# Design review: a minibinder for nicotine blue oxidoreductase

The target is nicotine blue oxidoreductase from Actinomycetes, possibly a single domain of it.

Target sequence: MQTAGLLLAAGAGRRMGTPKALVTDPRGPWLTRAVRLLVDGGCDPVTVVLGAAAAEAGRLLDDELEVEVEVQVVLAERWSEGMGASLGAGLTALGDTAAPAVLVTLVDLPDLVPEVVRRLVAAGDGPASLARAAYAGVPGHPVLLGREHWAGVVASAVGDQGARDYLATREVRLVECGDLATGHDVDTPR

Starting minibinder, 63 residues: RRSKIEWIITAFGPRLRIIRDDSNSARVVRADGSERATFPDSAALYRYIERLLEAFRARRRRR

Folding the sequences together gives this model.
Amino acid sequence: MQTAGLLLAAGAGRRMGTPKALVTDPRGPWLTRAVRLLVDGGCDPVTVVLGAAAAEAGRLLDDELEVEVEVQVVLAERWSEGMGASLGAGLTALGDTAAPAVLVTLVDLPDLVPEVVRRLVAAGDGPASLARAAYAGVPGHPVLLGREHWAGVVASAVGDQGARDYLATREVRLVECGDLATGHDVDTPR
Amino acid sequence: RRSKIEWIITAFGPRLRIIRDDSNSARVVRADGSERATFPDSAALYRYIERLLEAFRARRRRR
Repeated sequence: MQTAGLLLAAGAGRRMGTPKALVTDPRGPWLTRAVRLLVDGGCDPVTVVLGAAAAEAGRLLDDELEVEVEVQVVLAERWSEGMGASLGAGLTALGDTAAPAVLVTLVDLPDLVPEVVRRLVAAGDGPASLARAAYAGVPGHPVLLGREHWAGVVASAVGDQGARDYLATREVRLVECGDLATGHDVDTPR
Repeated sequence: RRSKIEWIITAFGPRLRIIRDDSNSARVVRADGSERATFPDSAALYRYIERLLEAFRARRRRR
């Protein structure tokens, strides 16, 4: 059974001046690149959580995305409450699938490469797994959440912390990826 | 061939799925499989999605 991908792309991008799901740079739109990243890294299906400018972002996916896996789009009605609401909406939708684990990533990490995703997926050991990428020892994204953890993450995900509070009290395998990417997000215009 | 994109609209009511076919048309179906609406193209579909989101935001503002 395949690890699912979960892409969080609901944010308004206030410091960017545009919703994060609509950001484009010389290498193309972040949204479609992040979906391709998860697919090329071995995730199937891929779930995308939209919020700010969701209709326009959905049009972008329809017009520009060409992948061979199922892509599900979830509208996070409470996206303005923070990342916790978006993560909860995505995990709740995945509950209807048979996926044993999910790899969670963010749309504002355009430096990631499929090899990071492959390494995280390979590190997974079924529905009890918890793992996350590290960059020169600093924990970051993507995060691998075995299915057994989804309900607990949904219950604890509030504000802008995502899964942080849930993971803080548990053993999480760090998977070093500093040889592949920087792990830095982009939150200002270039 | 276009990707199969399914929209899952989660609100405090029934979930809706959007089913696209090869002709750029779309159907919106409820969880029980019944059809709620059909659209001939993406522009019509995304106008409908915009109206749904605005109605949802209006309900949240009223609480």

The site includes the target strand from Val71 to Ala76, a helix from Ala54 to Asp63, the stretch from Glu77 to Glu81, and a helical face bearing Ala89, Thr92, Ala93 and Asp96. All structures and effects on binding described here are computed, not measured. Mutations are always in the binder, and each variant is built on and compared with the running best.

## The binder helix and the target strand

Variant 1 applies L52V+F56M to the binder helix. The starting design has no reliable placement on the target, so neither old residue has assignable contacts. Predicted binding is improved, and this becomes the running best. Met56 rests against target Leu75 and Glu77, while Val52 grazes Leu75. Less bulky side chains may let the helix settle, though neither mutation is tested alone.

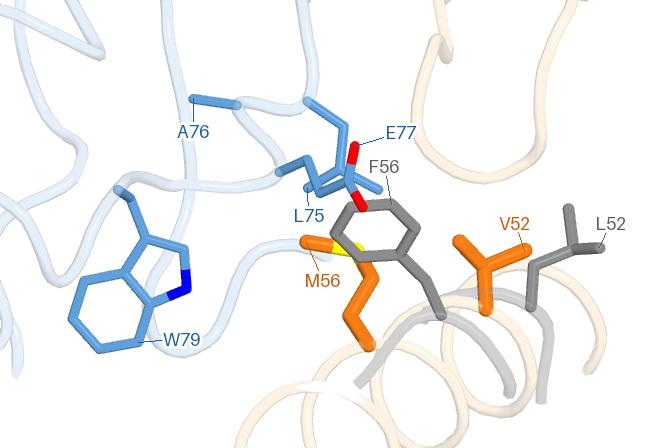
L52V+F56M near target Leu75, Ala76, Glu77 and Trp79, with old side chains gray, new ones orange and target residues blue. The close-ups each come from a single predicted structure, whose polar contacts are dashed; only those that persist from model to model count as bonds in the text.

Variant 2 is E6F+Y46Q. Binder Glu6 makes backbone hydrogen bonds with target Val71 and Val73, near the like charge of Glu70. Binder Tyr46 lies against target Ala55, Gly58, Arg59 and Asp62, hydrogen bonding to Asp62 and the Gly58 backbone. Predicted affinity falls sharply. The binder no longer has a dependable pose, plausibly because glutamine cannot cover the target helix as the ring does, although Phe6 may contribute.

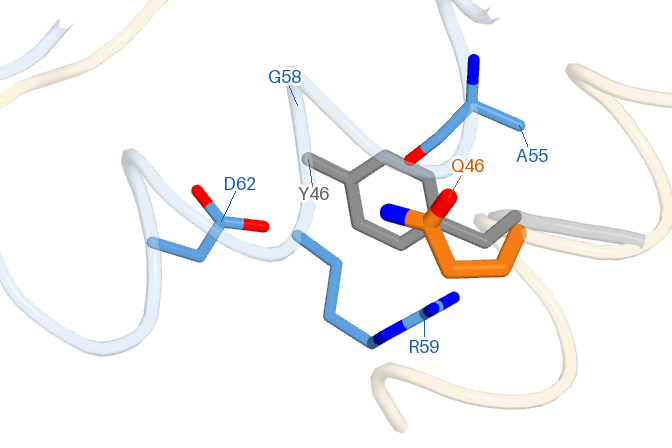
Y46Q beside target Ala55, Gly58, Arg59 and Asp62.

Variant 3, A11G+L53A, trims binder Ala11, which contacts target Glu77, and binder Leu53, which contacts target Ala54 and Leu75. The pair is predicted to stabilize the complex and is carried forward. Gly11 only brushes Glu77 and Ala53 has no lasting contact, but binder Thr10 gains backbone pairing with target Leu75 and Glu77, and binder Phe12 meets Glu77. Binder Ser3 loses its backbone bond to target Leu65. Removing bulk probably lets the strands pair further along.

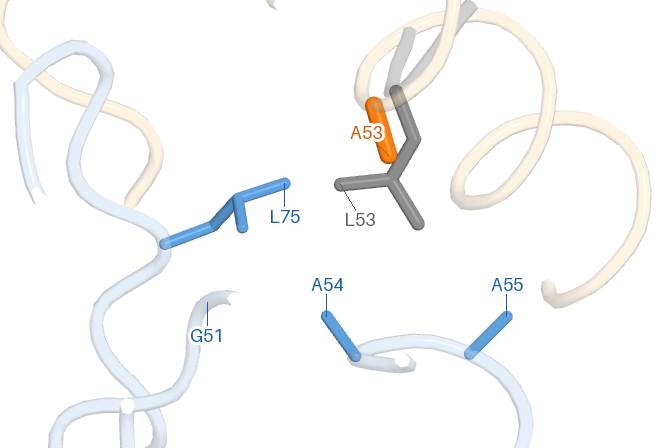
L53A with target Gly51, Ala54, Ala55 and Leu75.

Variant 4 combines W7Y+R60L. Binder Trp7 spans target Ala54, Gly58, Val73 and Leu75, while binder Arg60 hydrogen bonds to target Ser80 and the Glu77 backbone. Predicted binding is reduced. Tyr7 reaches only Val73 and Leu75, and Leu60 touches Ser80 without hydrogen bonding. Binder Tyr46 and Met56 also shed some packing, although binder Ile9, Gly11 and Phe12 gain contacts with Glu77. The smaller ring may bridge the target's helix and strand less well.

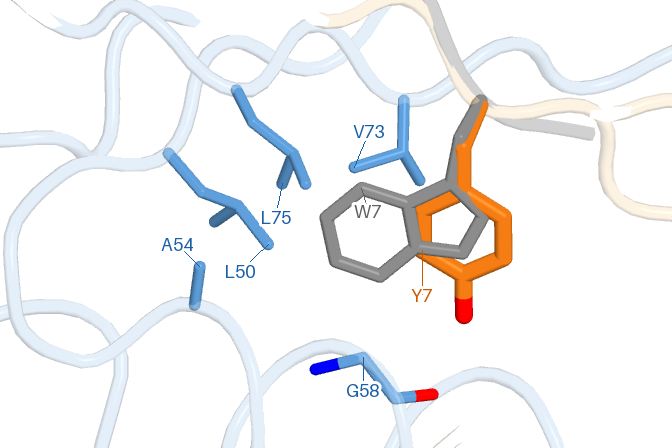
W7Y among target Leu50, Ala54, Gly58, Val73 and Leu75.

## The binder termini and the target helix around Asp62

In variant 5, R1K+I5Y, the old Arg1 skims target Glu66 and Val67, and the old Ile5 sits among target Leu61, Asp62, Val71 and Val73. The change is computed to be unfavorable. Tyr5 keeps those neighbors and adds hydrogen bonds to Asp62 and the target Gly58 backbone, binder Trp7 reaches target Leu50, and Lys1 stays peripheral. These contacts do not explain the decline.

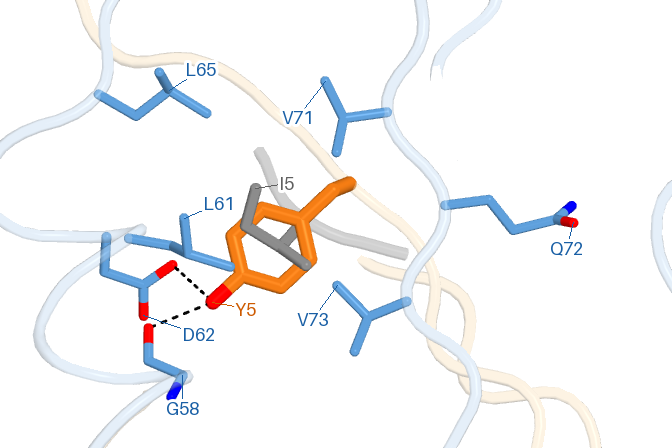
I5Y with target Gly58, Leu61, Asp62, Val71 and Val73.

Variant 6, F12M+Y46D, replaces two binder rings: Phe12 against target Glu77, and Tyr46 on the target helix. It is predicted to destabilize the complex severely, and no trustworthy pose remains. Aspartate would give up the ring's packing and bring negative charge near target Asp62, a likely cost that cannot be separated from that of Met12.

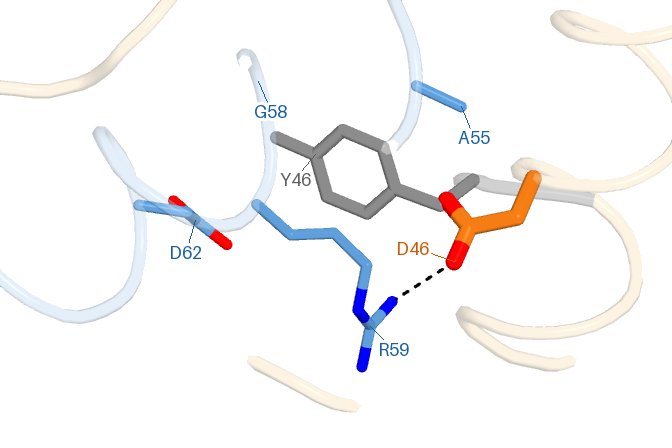
Y46D at target Ala55, Gly58, Arg59 and Asp62.

Variant 7 is R1M+R60A, changing the loosely engaged binder Arg1 and binder Arg60, the hydrogen bond partner of target Glu77 and Ser80. Predicted binding is essentially unchanged, and the running best stays. Met1 grazes target Glu66 and Glu68, Ala60 has no persistent partner, and binder Arg59 forms a salt bridge with Glu77. The Arg60 bonds seem dispensable, perhaps because its neighbor compensates.

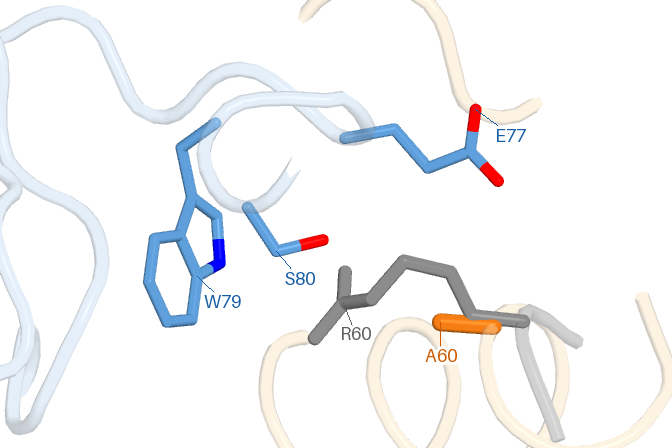
R60A near target Glu77, Trp79 and Ser80.

Variant 8, R1K+Y46N, alters binder Arg1 near target Glu66 and binder Tyr46, which bonds to target Gly58 and Asp62. Predicted affinity falls steeply. Lys1 remains marginal, and Asn46 touches only target Arg59. New salt bridges from binder Arg59 and Arg63 to target Glu77 do not rescue the variant. Loss of the tyrosine's broad packing and hydrogen bonds is the likelier cause.

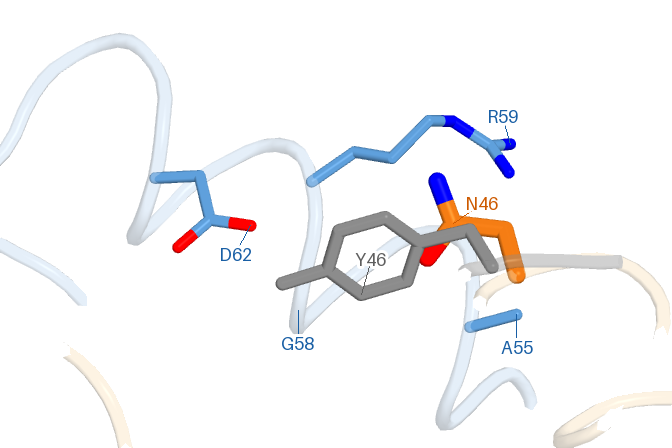
Y46N alongside target Ala55, Gly58, Arg59 and Asp62.

## The binder strand and its flanking loops

Variant 9 introduces R1Y+F12H, where binder Arg1 brushes target Glu66 and Val67 and binder Phe12 leans on target Glu77. The pair is computed to be unfavorable. Tyr1 scarcely meets Glu66 and His12 scarcely meets Glu77, although binder Arg59 gains a salt bridge to the latter. Weaker packing by the smaller, more polar histidine may be responsible.

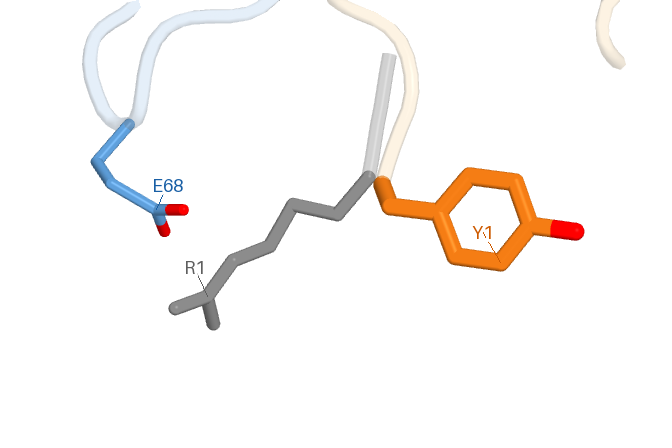
R1Y with target Glu68.

Variant 10 is R2P+T10R. Binder Arg2 lightly touches target Asp62 and Leu65, and binder Thr10 pairs through its backbone with target Leu75 and Glu77. Predicted binding is reduced. Pro2 contacts target Val67, while Arg10 lies across target Thr92 and Ala93 and forms a salt bridge with Asp96. However, the backbone pairing at position 10 disappears, as do the bond from binder Ser3 to Val67 and the packing of binder Phe12 against Glu77. These losses probably outweigh the salt bridge.

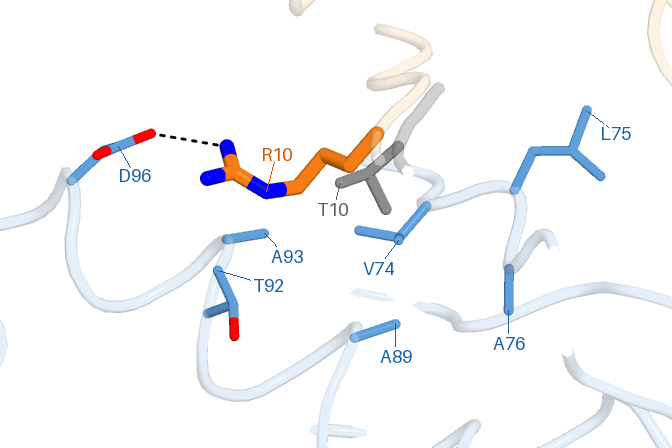
T10R with target Leu75, Thr92, Ala93 and Asp96.

Variant 11 carries I8Q+Y46T. Binder Ile8 contacts target Gln72, Val74 and Ala93 and makes backbone bonds with Val73 and Leu75, while binder Tyr46 covers the target helix at Gly58. The combination is computed to be strongly unfavorable. No reliable pose emerges, possibly because shrinking the tyrosine and making the strand more polar weaken two patches together.

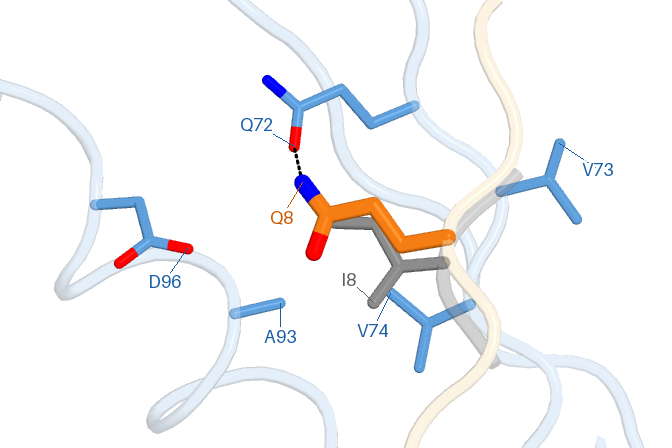
I8Q near target Gln72, Val73, Val74, Ala93 and Asp96.

Variant 12, E6P+T10I, changes two binder residues that pair with the target backbone: Glu6 with Val71 and Val73, and Thr10 with Leu75 and Glu77. Predicted affinity rises greatly, making this the running best. Ile10 retains its pairing and nestles among target Val74, Ala89, Thr92 and Ala93. Pro6 keeps the Val73 bond, gives up the Val71 bond and contacts target Gln72. Nearby contacts rearrange, with binder Arg2 gaining packing against target Glu66 and binder Trp7 against target Leu50. Isoleucine likely suits both the strand and this largely nonpolar patch, while proline may stiffen the loop and removes an acidic side chain. Their separate shares are unknown.

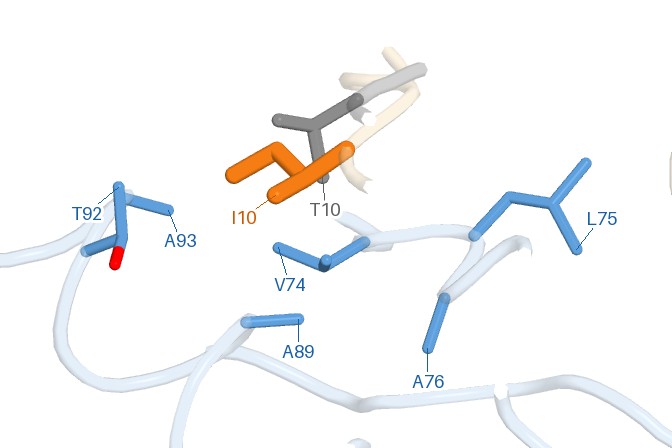
T10I among target Val74, Leu75, Ala89, Thr92 and Ala93.

Variant 13 is R1M+I8L. Binder Arg1 now has no stable partner, and binder Ile8 makes backbone bonds with target Val73 and Leu75. Predicted binding is greatly reduced. The pose shifts: Met1 stays free, and Leu8 touches target Gln72 but loses the Leu75 bond. Binder Gly11, Ile49 and Val52 lose contacts with target Arg78, Ala54 and Glu77, respectively. Leucine, lacking isoleucine's beta branch, may support the strand less well.

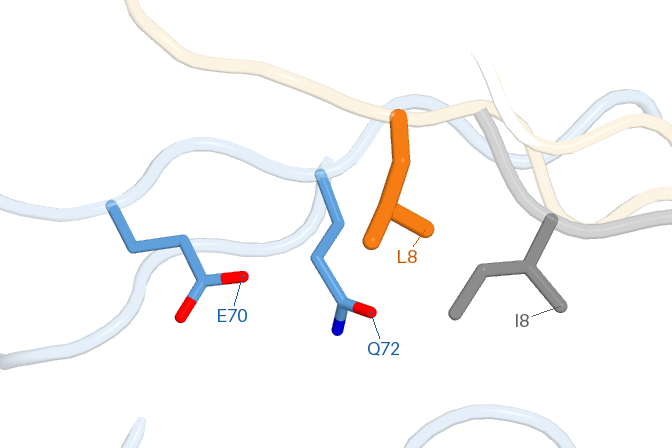
I8L near target Glu70 and Gln72, with the old binder laid onto the new pose.

Variant 14, I8L+S42Y, replaces the same strand-paired isoleucine along with binder Ser42, which makes no sustained target contact. It is predicted to destabilize the complex markedly. Tyr42 finds no partner, while Leu8 keeps its pairing and contacts target Val74 and Ala93. Hydrogen bonds from binder Gly11 to target Arg78 and binder Tyr46 to target Gly58 vanish. The local contacts explain little, but leucine's presence in both this variant and the previous one suggests a preference for isoleucine.

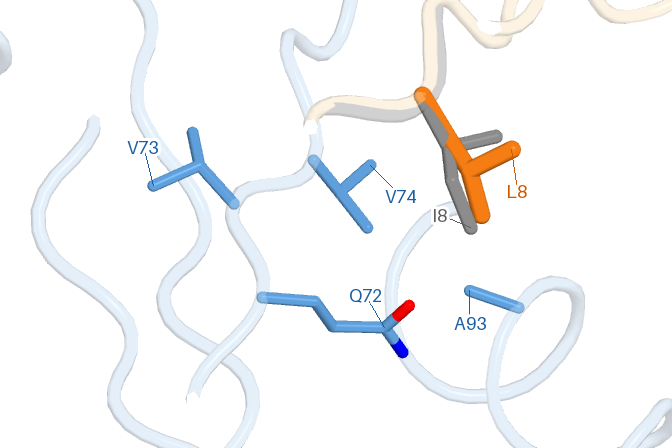
I8L beside target Gln72, Val73, Val74 and Ala93.

## Charged target residues from Arg59 to Glu66

Variant 15 is R1W+R2W. Binder Arg1 is unengaged, whereas binder Arg2 forms a salt bridge with target Glu66 and a hydrogen bond to the Asp63 backbone. Predicted affinity falls a long way. Trp1 makes no lasting contact, Trp2 merely skims target Val67, and binder Tyr46 loses its bond to target Gly58. A neutral, bulky ring is probably a poor substitute for arginine beside this acidic stretch.

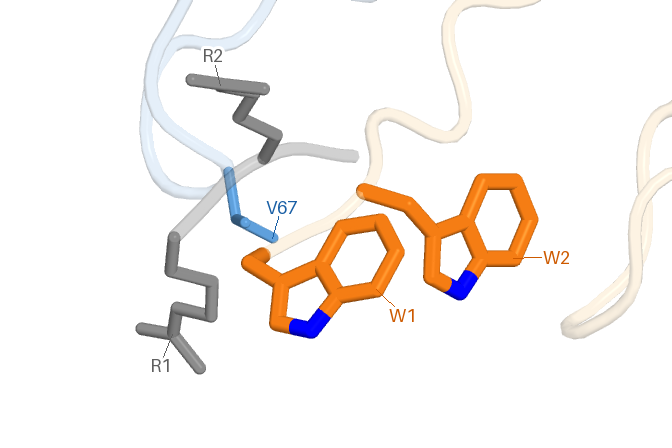
R1W+R2W near target Val67, with the old binder laid onto the new pose.

Variant 16 combines F12Y+Y46E. Binder Phe12 rests on target Glu77 and Arg78, and binder Tyr46 on target Ala55, Gly58, Arg59 and Asp62. Predicted binding is reduced. Tyr12 preserves the old contacts. Glu46 touches Ala55 and forms a salt bridge with target Arg59 but lets go of Gly58 and Asp62, and binder Arg2 and Gly11 also lose contacts. The salt bridge may explain why the decline is milder than with other Tyr46 replacements, though the background and partner mutations differ.

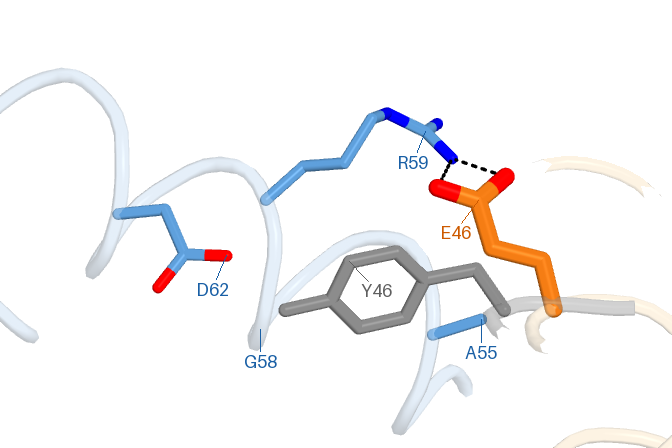
Y46E with target Ala55, Gly58, Arg59 and Asp62.

## The whole interface

The overall best is variant 12, carrying E6P+T10I+A11G+L52V+L53A+F56M. Its predicted binding is greatly improved over the start, and its interface is modelled with confidence.

Final sequence: RRSKIPWIIIGFGPRLRIIRDDSNSARVVRADGSERATFPDSAALYRYIERVAEAMRARRRRR

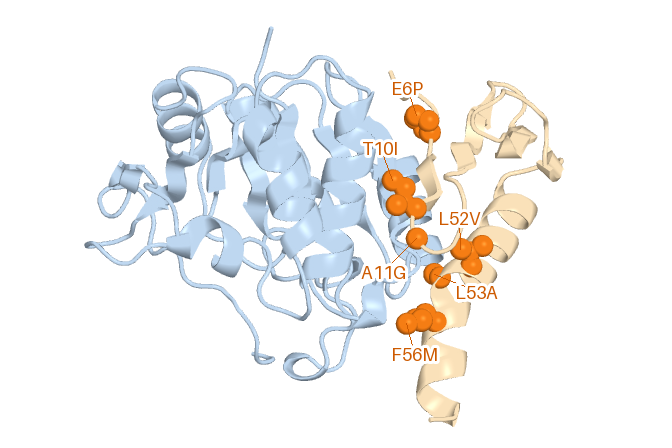
The final complex, with the target pale blue, the binder pale orange and side chains that differ from the start as orange spheres.

The predictions favor a binder whose residues 6 to 10 pair with the target backbone from Val73 to Glu77 and present nonpolar side chains. Binder Trp7 bridges the target's strand and helix, Ile8 supplies beta branching, and Ile10 covers the patch around target Ala89. Binder Ile5 and Pro6 lead into this strand, and Gly11 and Phe12 follow it. On the binder helix, the predictions favor Tyr46, with its ring over target Gly58 and a hydrogen bond to Asp62, together with the less bulky Val52, Ala53 and Met56. Arginines complement the acidic rim: binder Arg2 meets target Glu66, binder Arg15 and Arg17 meet target Asp96, and binder Arg20 meets target Asp62, although only Arg2 among these is varied.

Because the mutations come in pairs, single-position preferences remain inferences. Binder positions 1 and 60 appear tolerant. The predictions argue against smaller polar residues at 46, leucine or glutamine at 8, tyrosine at 5 or 7, tryptophan at 2, and a salt bridge gained at the expense of backbone pairing.